How does a binder grip a surface that is partly oily and partly charged? This site on a bacterial HigB family toxin, from a type II toxin-antitoxin system, mixes hydrophobic, acidic and basic side chains across its strands and a nearby loop. Covering the oily groups is favorable, but taking water from their polar neighbors has a cost.

Our binder is a nanobody. Every effect on binding described here, like every structure, is predicted by computation rather than measured.

The target sequence: MRVISRRSLREFWEKHSTAKNSLLLWYDRITKSSIENFAQLRQLFPSADLVGNFTVFNISGNNYRLITYIDYQAQIIFIRDVLIHADYDKENWKNDEWFNNP

The starting nanobody: QVQLVESGGGVVQPGRSLRLSCAASGFTSSIVWMGWYRQAPGKQRELVASIYRPWDEINYADSVKGRFTISRDNSKNTMYLQMNSLKPEDTAVYYCATYTLRRGVLNTYWGQGTQVTVSS

Computed backbone of the complex, before any changes:
Amino acid sequence: MRVISRRSLREFWEKHSTAKNSLLLWYDRITKSSIENFAQLRQLFPSADLVGNFTVFNISGNNYRLITYIDYQAQIIFIRDVLIHADYDKENWKNDEWFNNP
Amino acid sequence: QVQLVESGGGVVQPGRSLRLSCAASGFTSSIVWMGWYRQAPGKQRELVASIYRPWDEINYADSVKGRFTISRDNSKNTMYLQMNSLKPEDTAVYYCATYTLRRGVLNTYWGQGTQVTVSS
Repeated sequence: MRVISRRSLREFWEKHSTAKNSLLLWYDRITKSSIENFAQLRQLFPSADLVGNFTVFNISGNNYRLITYIDYQAQIIFIRDVLIHADYDKENWKNDEWFNNP
Repeated sequence: QVQLVESGGGVVQPGRSLRLSCAASGFTSSIVWMGWYRQAPGKQRELVASIYRPWDEINYADSVKGRFTISRDNSKNTMYLQMNSLKPEDTAVYYCATYTLRRGVLNTYWGQGTQVTVSS
């Protein structure tokens, strides 16, 4: 799958250096995979969660949340945000213009 | 009515160039991402080149880097793919695609496709 974009991951780990290795492992696994649906995604990432039209990954256990939009047909993952757990719990990421379901 | 119309496909000899166009019409919402895909017979659809609008980030598949150039003309609402040094392996149907955002709803639109054949 194609990740749009690695820049968003880099900007986060430059501020949160302990996230770098886990984000790079996630990136490597995603870019080497052709995942066709959420069930296949969960086989690779058992803790992945659907919240509305977003897919949320746990990074470094519960330390970080990676917020994405996934188009399986197009084989693209858009990075919407990367958050520490405390900021994820505030739910401000739900104000993203991309967040919702029709 | 939302439409994406591809043009510029054809049959060419190896080493030649083609320029594909994708004219977008009927959009009342913001285009946030645009790209070119290709699909050869018996193969999976492959993202070739894309532009991510928030900061105009351009991405290419490794197989086309240095040979293909994606661009857009906002005044004509048109996206282009300049394909240089074409190889038989580039033979495929090429599709343009867009993601749009309207009232918090993301929609994907696809063109009909245009055939590119590089004869050996």

Numbering runs sequentially along each chain, without an antibody scheme. Each step makes one mutation in the reference, the best nanobody so far.

## Step 1: Y52R

Can arginine replace the tyrosine at CDR2 position 52? Y52R scores below the reference and is dropped. Tyr52 lies against the target's Ile4, Phe78 and Trp98 and hydrogen-bonds to its Arg80. The variant cannot be placed reliably, but a positive charge plausibly suits neither those hydrophobic residues nor Arg80.

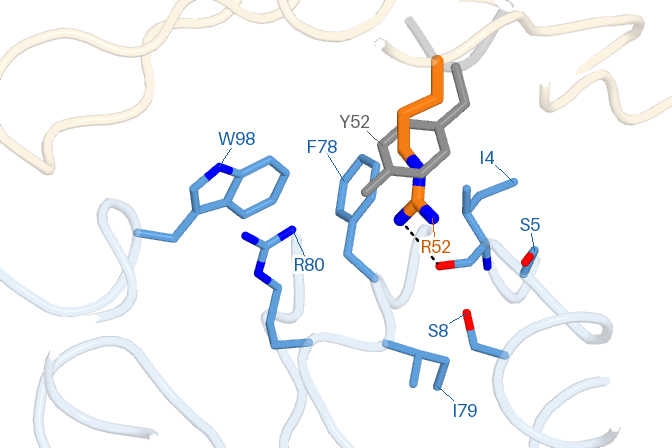
Y52R, with the old side chain gray, the new one orange, and target residues including Ile4, Phe78, Arg80 and Trp98 blue. These views use one predicted model apiece and draw its polar contacts as dashes; a bond that most other predictions lack is treated as absent in the text.

## Step 2: Y99R

What about arginine at position 99, in CDR3? Y99R is expected to hurt, so tyrosine stays. Tyr99 touches the target's Phe78 and Asp71, hydrogen-bonding to the latter. Arginine might pair with that acid, yet no dependable complex emerges, perhaps because charge is unwelcome beside Phe78.

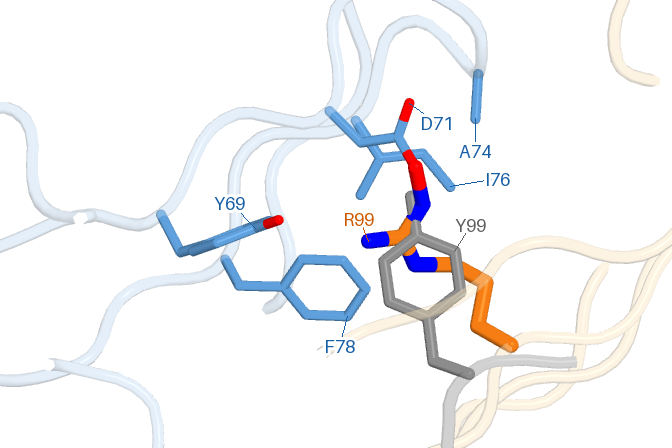
Y99R beside the target's Asp71 and Phe78.

## Step 3: Y52F

What if Tyr52 in CDR2 loses only its hydroxyl? Y52F is inferior by the score and is set aside. Its binding geometry is uncertain. Phenylalanine keeps the ring but cannot make tyrosine's hydrogen bond to the target's Arg80, which suggests that this bond matters.

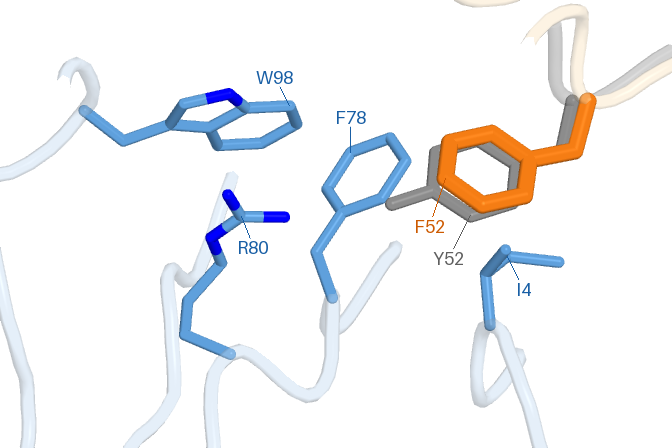
Y52F among the target's Ile4, Phe78, Arg80 and Trp98.

## Step 4: G104R

What happens when a CDR3 glycine becomes arginine? G104R scores far above the reference and takes its place. Gly104 only brushes the target loop from Glu97 to Asn100, whereas Arg104 hydrogen-bonds to the target's backbone at Lys94, Asp96 and Phe99. A long side chain rich in hydrogen-bond donors probably reaches carbonyls that glycine leaves unused.

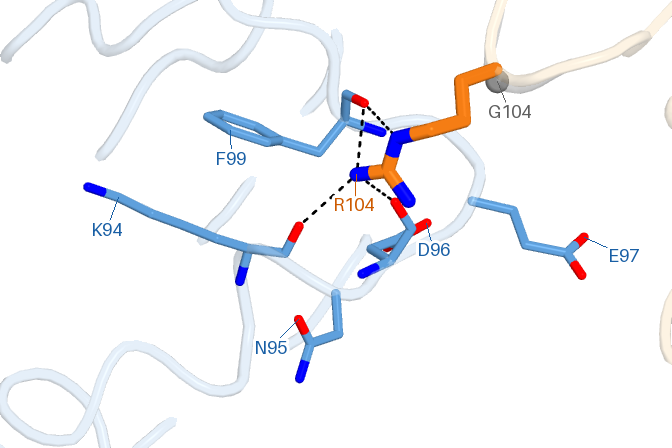
G104R with the target's Lys94, Asp96 and Phe99.

## Step 5: R104A

Would alanine do at that same position? R104A scores below the new reference, which keeps Arg104. The backbone hydrogen bonds vanish, leaving Ala104 to graze the loop as glycine does, and the binder's Tyr37 loses its packing against the target's Ala74. A methyl group apparently offers this loop too little.

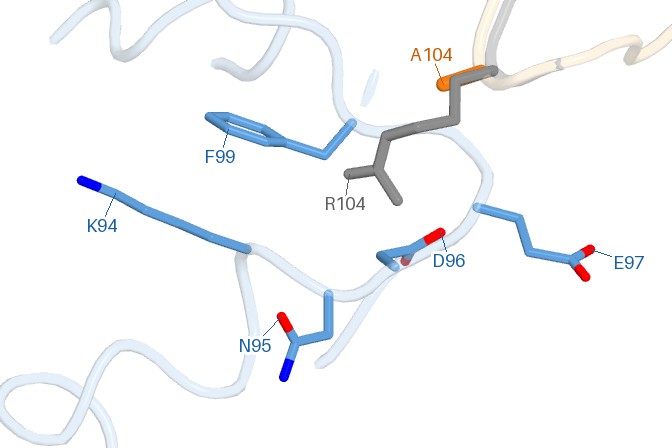
R104A with the target's Lys94, Asp96, Glu97 and Phe99.

## Step 6: T108R

How does arginine fare in place of threonine further along CDR3? T108R is far superior by the score and joins G104R in the reference. Thr108 scarcely reaches the target's Asp71, while Arg108 forms a salt bridge with it, hydrogen-bonds to the target's Gln73 and rests against its Ala74. Elsewhere, the binder's Glu57 gains a salt bridge to the target's Arg7, and the binder's Tyr60 a backbone hydrogen bond with the target's Arg2. Charge pairing at Asp71 is a likely source of the gain.

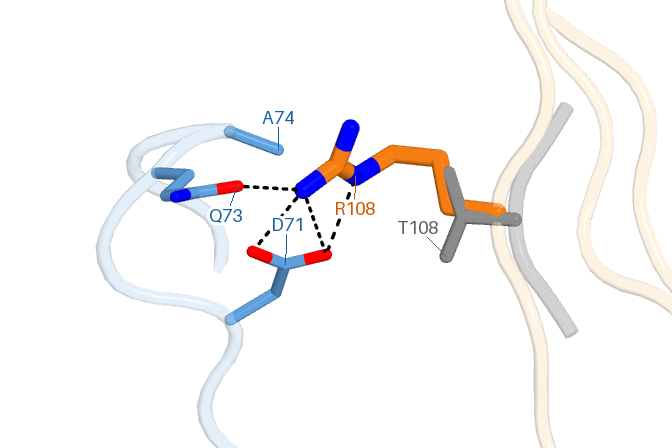
T108R beside the target's Asp71, Gln73 and Ala74.

## Step 7: R108W

Could a large aromatic side chain serve there instead? R108W is expected to hurt greatly, and arginine remains. The variant has no trustworthy placement. Tryptophan cannot reproduce the salt bridge to the target's Asp71, so bulk seems a poor substitute for flexible reach and charge.

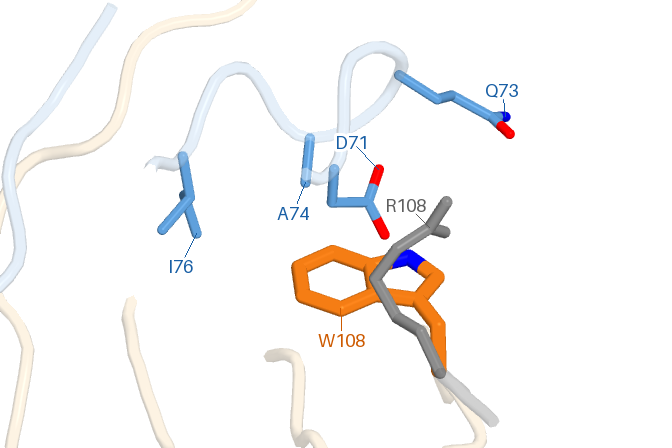
R108W near the target's Asp71, Gln73, Ala74 and Ile76.

## Step 8: N59Y

What does a ring do at CDR2 position 59? N59Y scores about level with the reference and is not kept. Asn59 contacts the target's Ile4, and tyrosine adds packing and a hydrogen bond with the target's Arg2. However, the binder's Leu47 and Tyr60 lose their backbone hydrogen bonds with Arg2, and its Glu57 loses the salt bridge. Gains and losses may cancel.

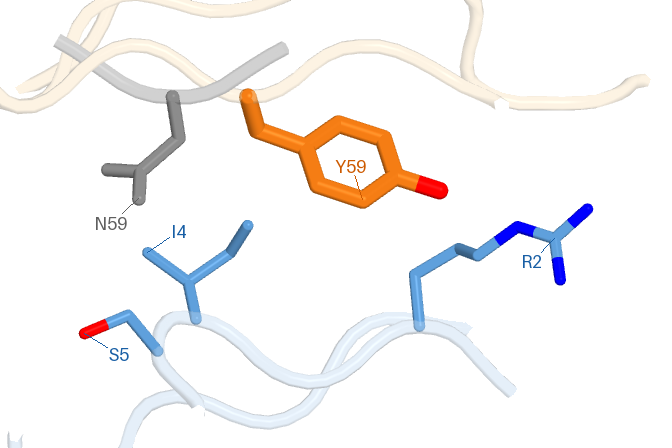
N59Y with the target's Arg2, Ile4 and Ser5.

## Step 9: V105S

Does it matter if a CDR3 valine becomes serine? V105S leaves the score about the same, and the reference stands. Val105 only skims the target's Asn100, and serine makes no lasting contact, so this position seems to contribute little. The binder also loses Tyr52's contact with the target's Phe78 and its own Glu57's salt bridge, without evident cost.

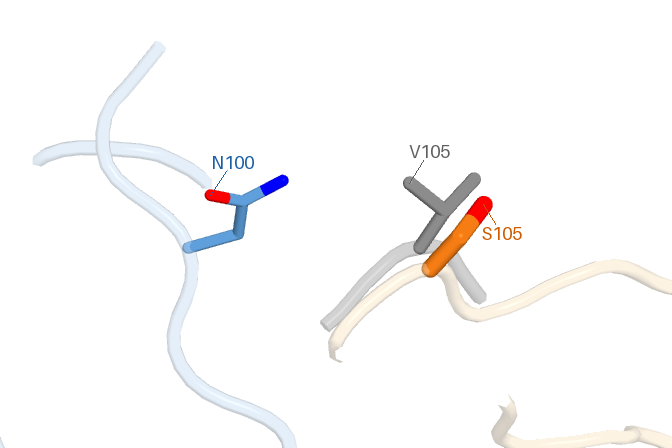
V105S near the target's Asn100.

## Step 10: S50R

What follows when a CDR2 serine grows into arginine? S50R scores far below the reference and is discarded. Ser50 makes only glancing contact with the target's Ile4, and the variant yields no convincing complex. There may be too little room for a long, charged side chain beside this hydrophobic patch.

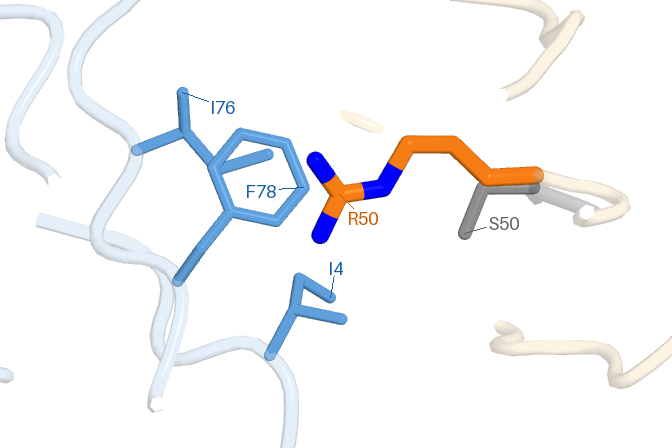
S50R, overlaid on the reference pose, with the target's Ile4, Ile76 and Phe78.

## Step 11: Y99I

How does isoleucine compare with tyrosine at CDR3 position 99? Y99I scores above the reference and is carried forward. Ile99 keeps the contact with the target's Phe78 but gives up both packing and a hydrogen bond with its Asp71. The binder also loses the Glu57 salt bridge, and its Asn59 and Arg108 stop packing against the target's Ile4 and Ala74, respectively. These losses do not explain the gain. Possibly, with Arg108 already engaging Asp71, a compact hydrophobic residue fits better.

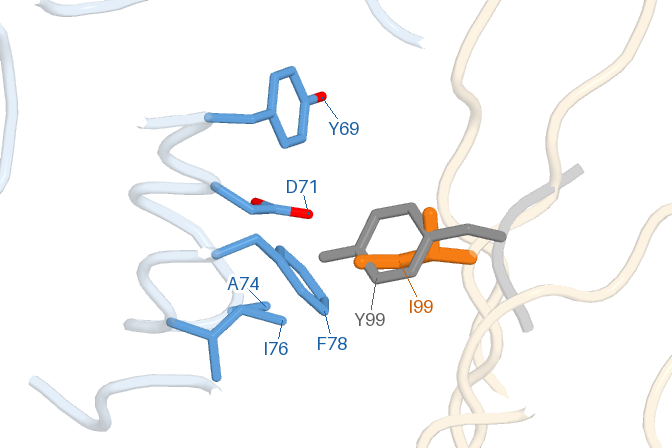
Y99I beside the target's Asp71, Ile76 and Phe78.

## Step 12: Y52L

And an aliphatic replacement for Tyr52 in CDR2? Y52L is far inferior by the score, so it goes no further. How the variant would sit is unclear. Leucine lacks both the flat ring that meets the target's Ile4, Phe78 and Trp98 and the hydroxyl that meets its Arg80, so hydrophobicity alone appears insufficient.

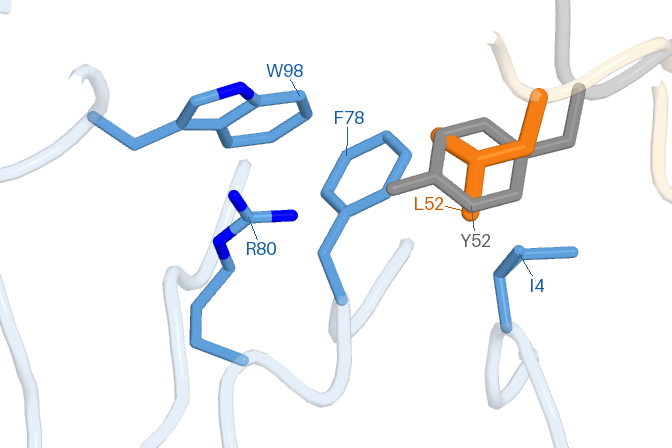
Y52L among the target's Ile4, Phe78, Arg80 and Trp98.

## Step 13: L106Q

Can glutamine stand in for leucine at CDR3 position 106? L106Q is expected to hurt badly, and leucine stays. Leu106 nestles against the target's Tyr69 and Trp98, while the variant has no reliable arrangement. An amide against those rings would probably shed water without finding replacement hydrogen bonds.

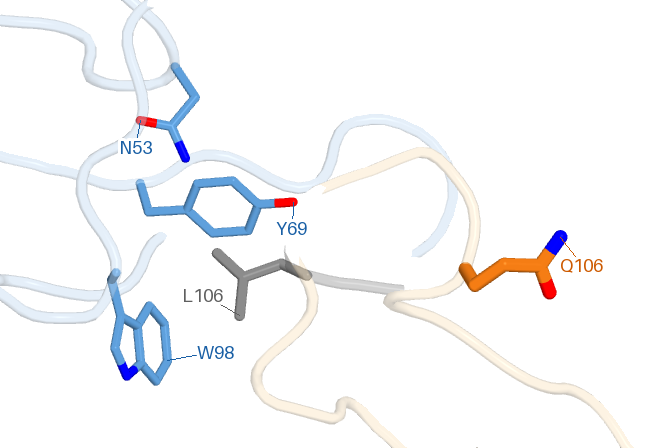
L106Q, overlaid on the reference pose, with the target's Asn53, Tyr69 and Trp98.

## Step 14: N59M

What does methionine offer at CDR2 position 59? N59M is expected neither to help nor to hurt, and is not adopted. Asn59 now only grazes the target's Ile4, whereas methionine lies against both that residue and the target's Arg2. The binder's Trp33 also reaches Ile4, but its Leu47 loses a backbone hydrogen bond with Arg2, perhaps offsetting the added packing.

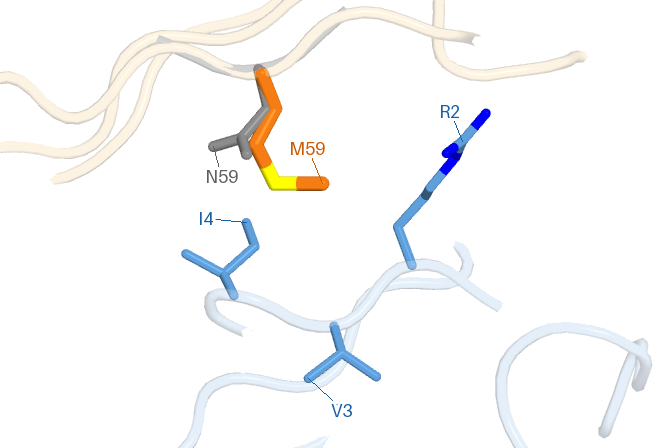
N59M with the target's Arg2, Val3 and Ile4.

## Step 15: W33Y

What comes of exchanging one aromatic residue for another in CDR1? W33Y roughly ties with the reference, which keeps tryptophan. Both side chains cover the target's Ile76 and Phe78, and tyrosine adds its Ile4. Elsewhere, the binder gains contacts through Asn59 and Ile99 and loses others through Leu47 and Trp110. Either ring seems adequate for this patch.

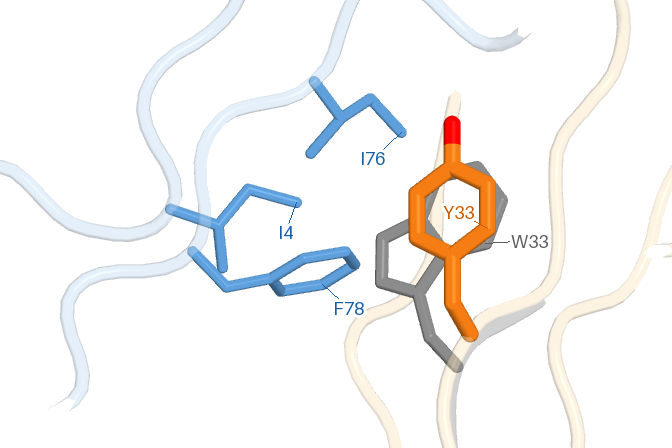
W33Y beside the target's Ile4, Ile76 and Phe78.

## Step 16: R104H

How does histidine compare with arginine at CDR3 position 104? R104H scores about the same, leaving the reference unchanged. Arg104 now hydrogen-bonds to the target's backbone at Asp96 and Phe99. Histidine bonds to that backbone at Glu97 and Phe99 and leans on the target's Glu97 and Asn100. Taken with glycine and alanine, this suggests that hydrogen bonding to the loop matters more than a permanent charge.

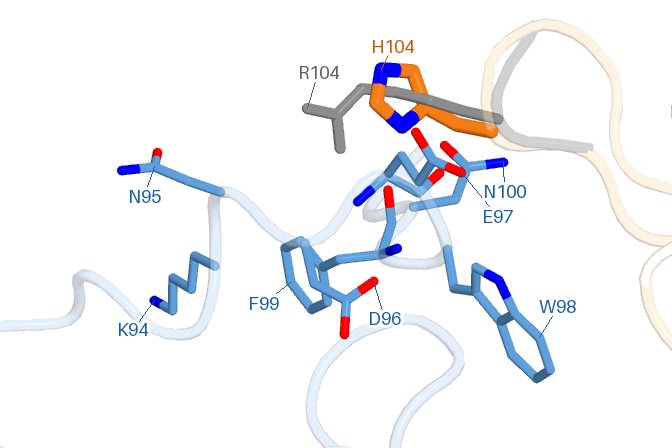
R104H with the target's residues Lys94 through Asn100.

## The resulting design

The best design combines G104R, T108R and Y99I. It scores far above the start, and its interface is predicted with confidence.

Its sequence: QVQLVESGGGVVQPGRSLRLSCAASGFTSSIVWMGWYRQAPGKQRELVASIYRPWDEINYADSVKGRFTISRDNSKNTMYLQMNSLKPEDTAVYYCATITLRRRVLNRYWGQGTQVTVSS

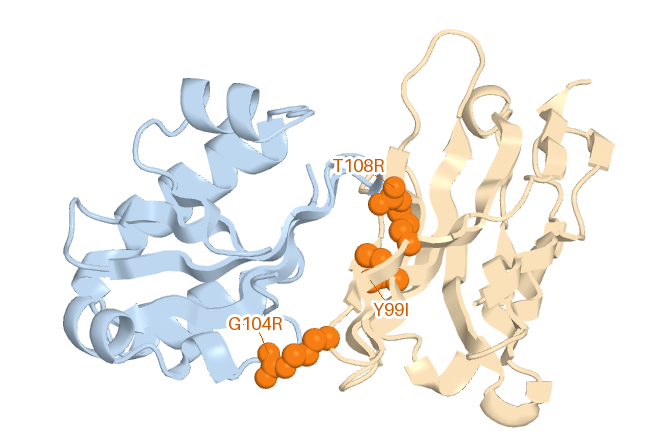
The whole final complex, with the target pale blue, the binder pale orange, and side chains that differ from the start as orange spheres.

So what does this target want? The predictions favor hydrophobic cover for its Ile4, Ile76, Phe78 and Trp98. On the binder, that means tryptophan or tyrosine at 33, isoleucine at 99, leucine at 106, and tyrosine at 52, whose hydroxyl also meets the target's Arg80. The binder's Val32, Tyr37, Leu47, Glu57, Leu101 and Trp110 add modelled contacts, though no step tests them.

Around that core, the predictions favor polar side chains with reach: arginine at binder position 108 for the target's Asp71 and Gln73, and arginine or histidine at 104 for the target loop's backbone. Binder positions 59 and 105 tolerate the changes tried, without gain. The choices to avoid, by these predictions, are arginine at 50, 52 or 99, phenylalanine or leucine at 52, a tiny side chain at 104, glutamine at 106, and threonine or tryptophan at 108.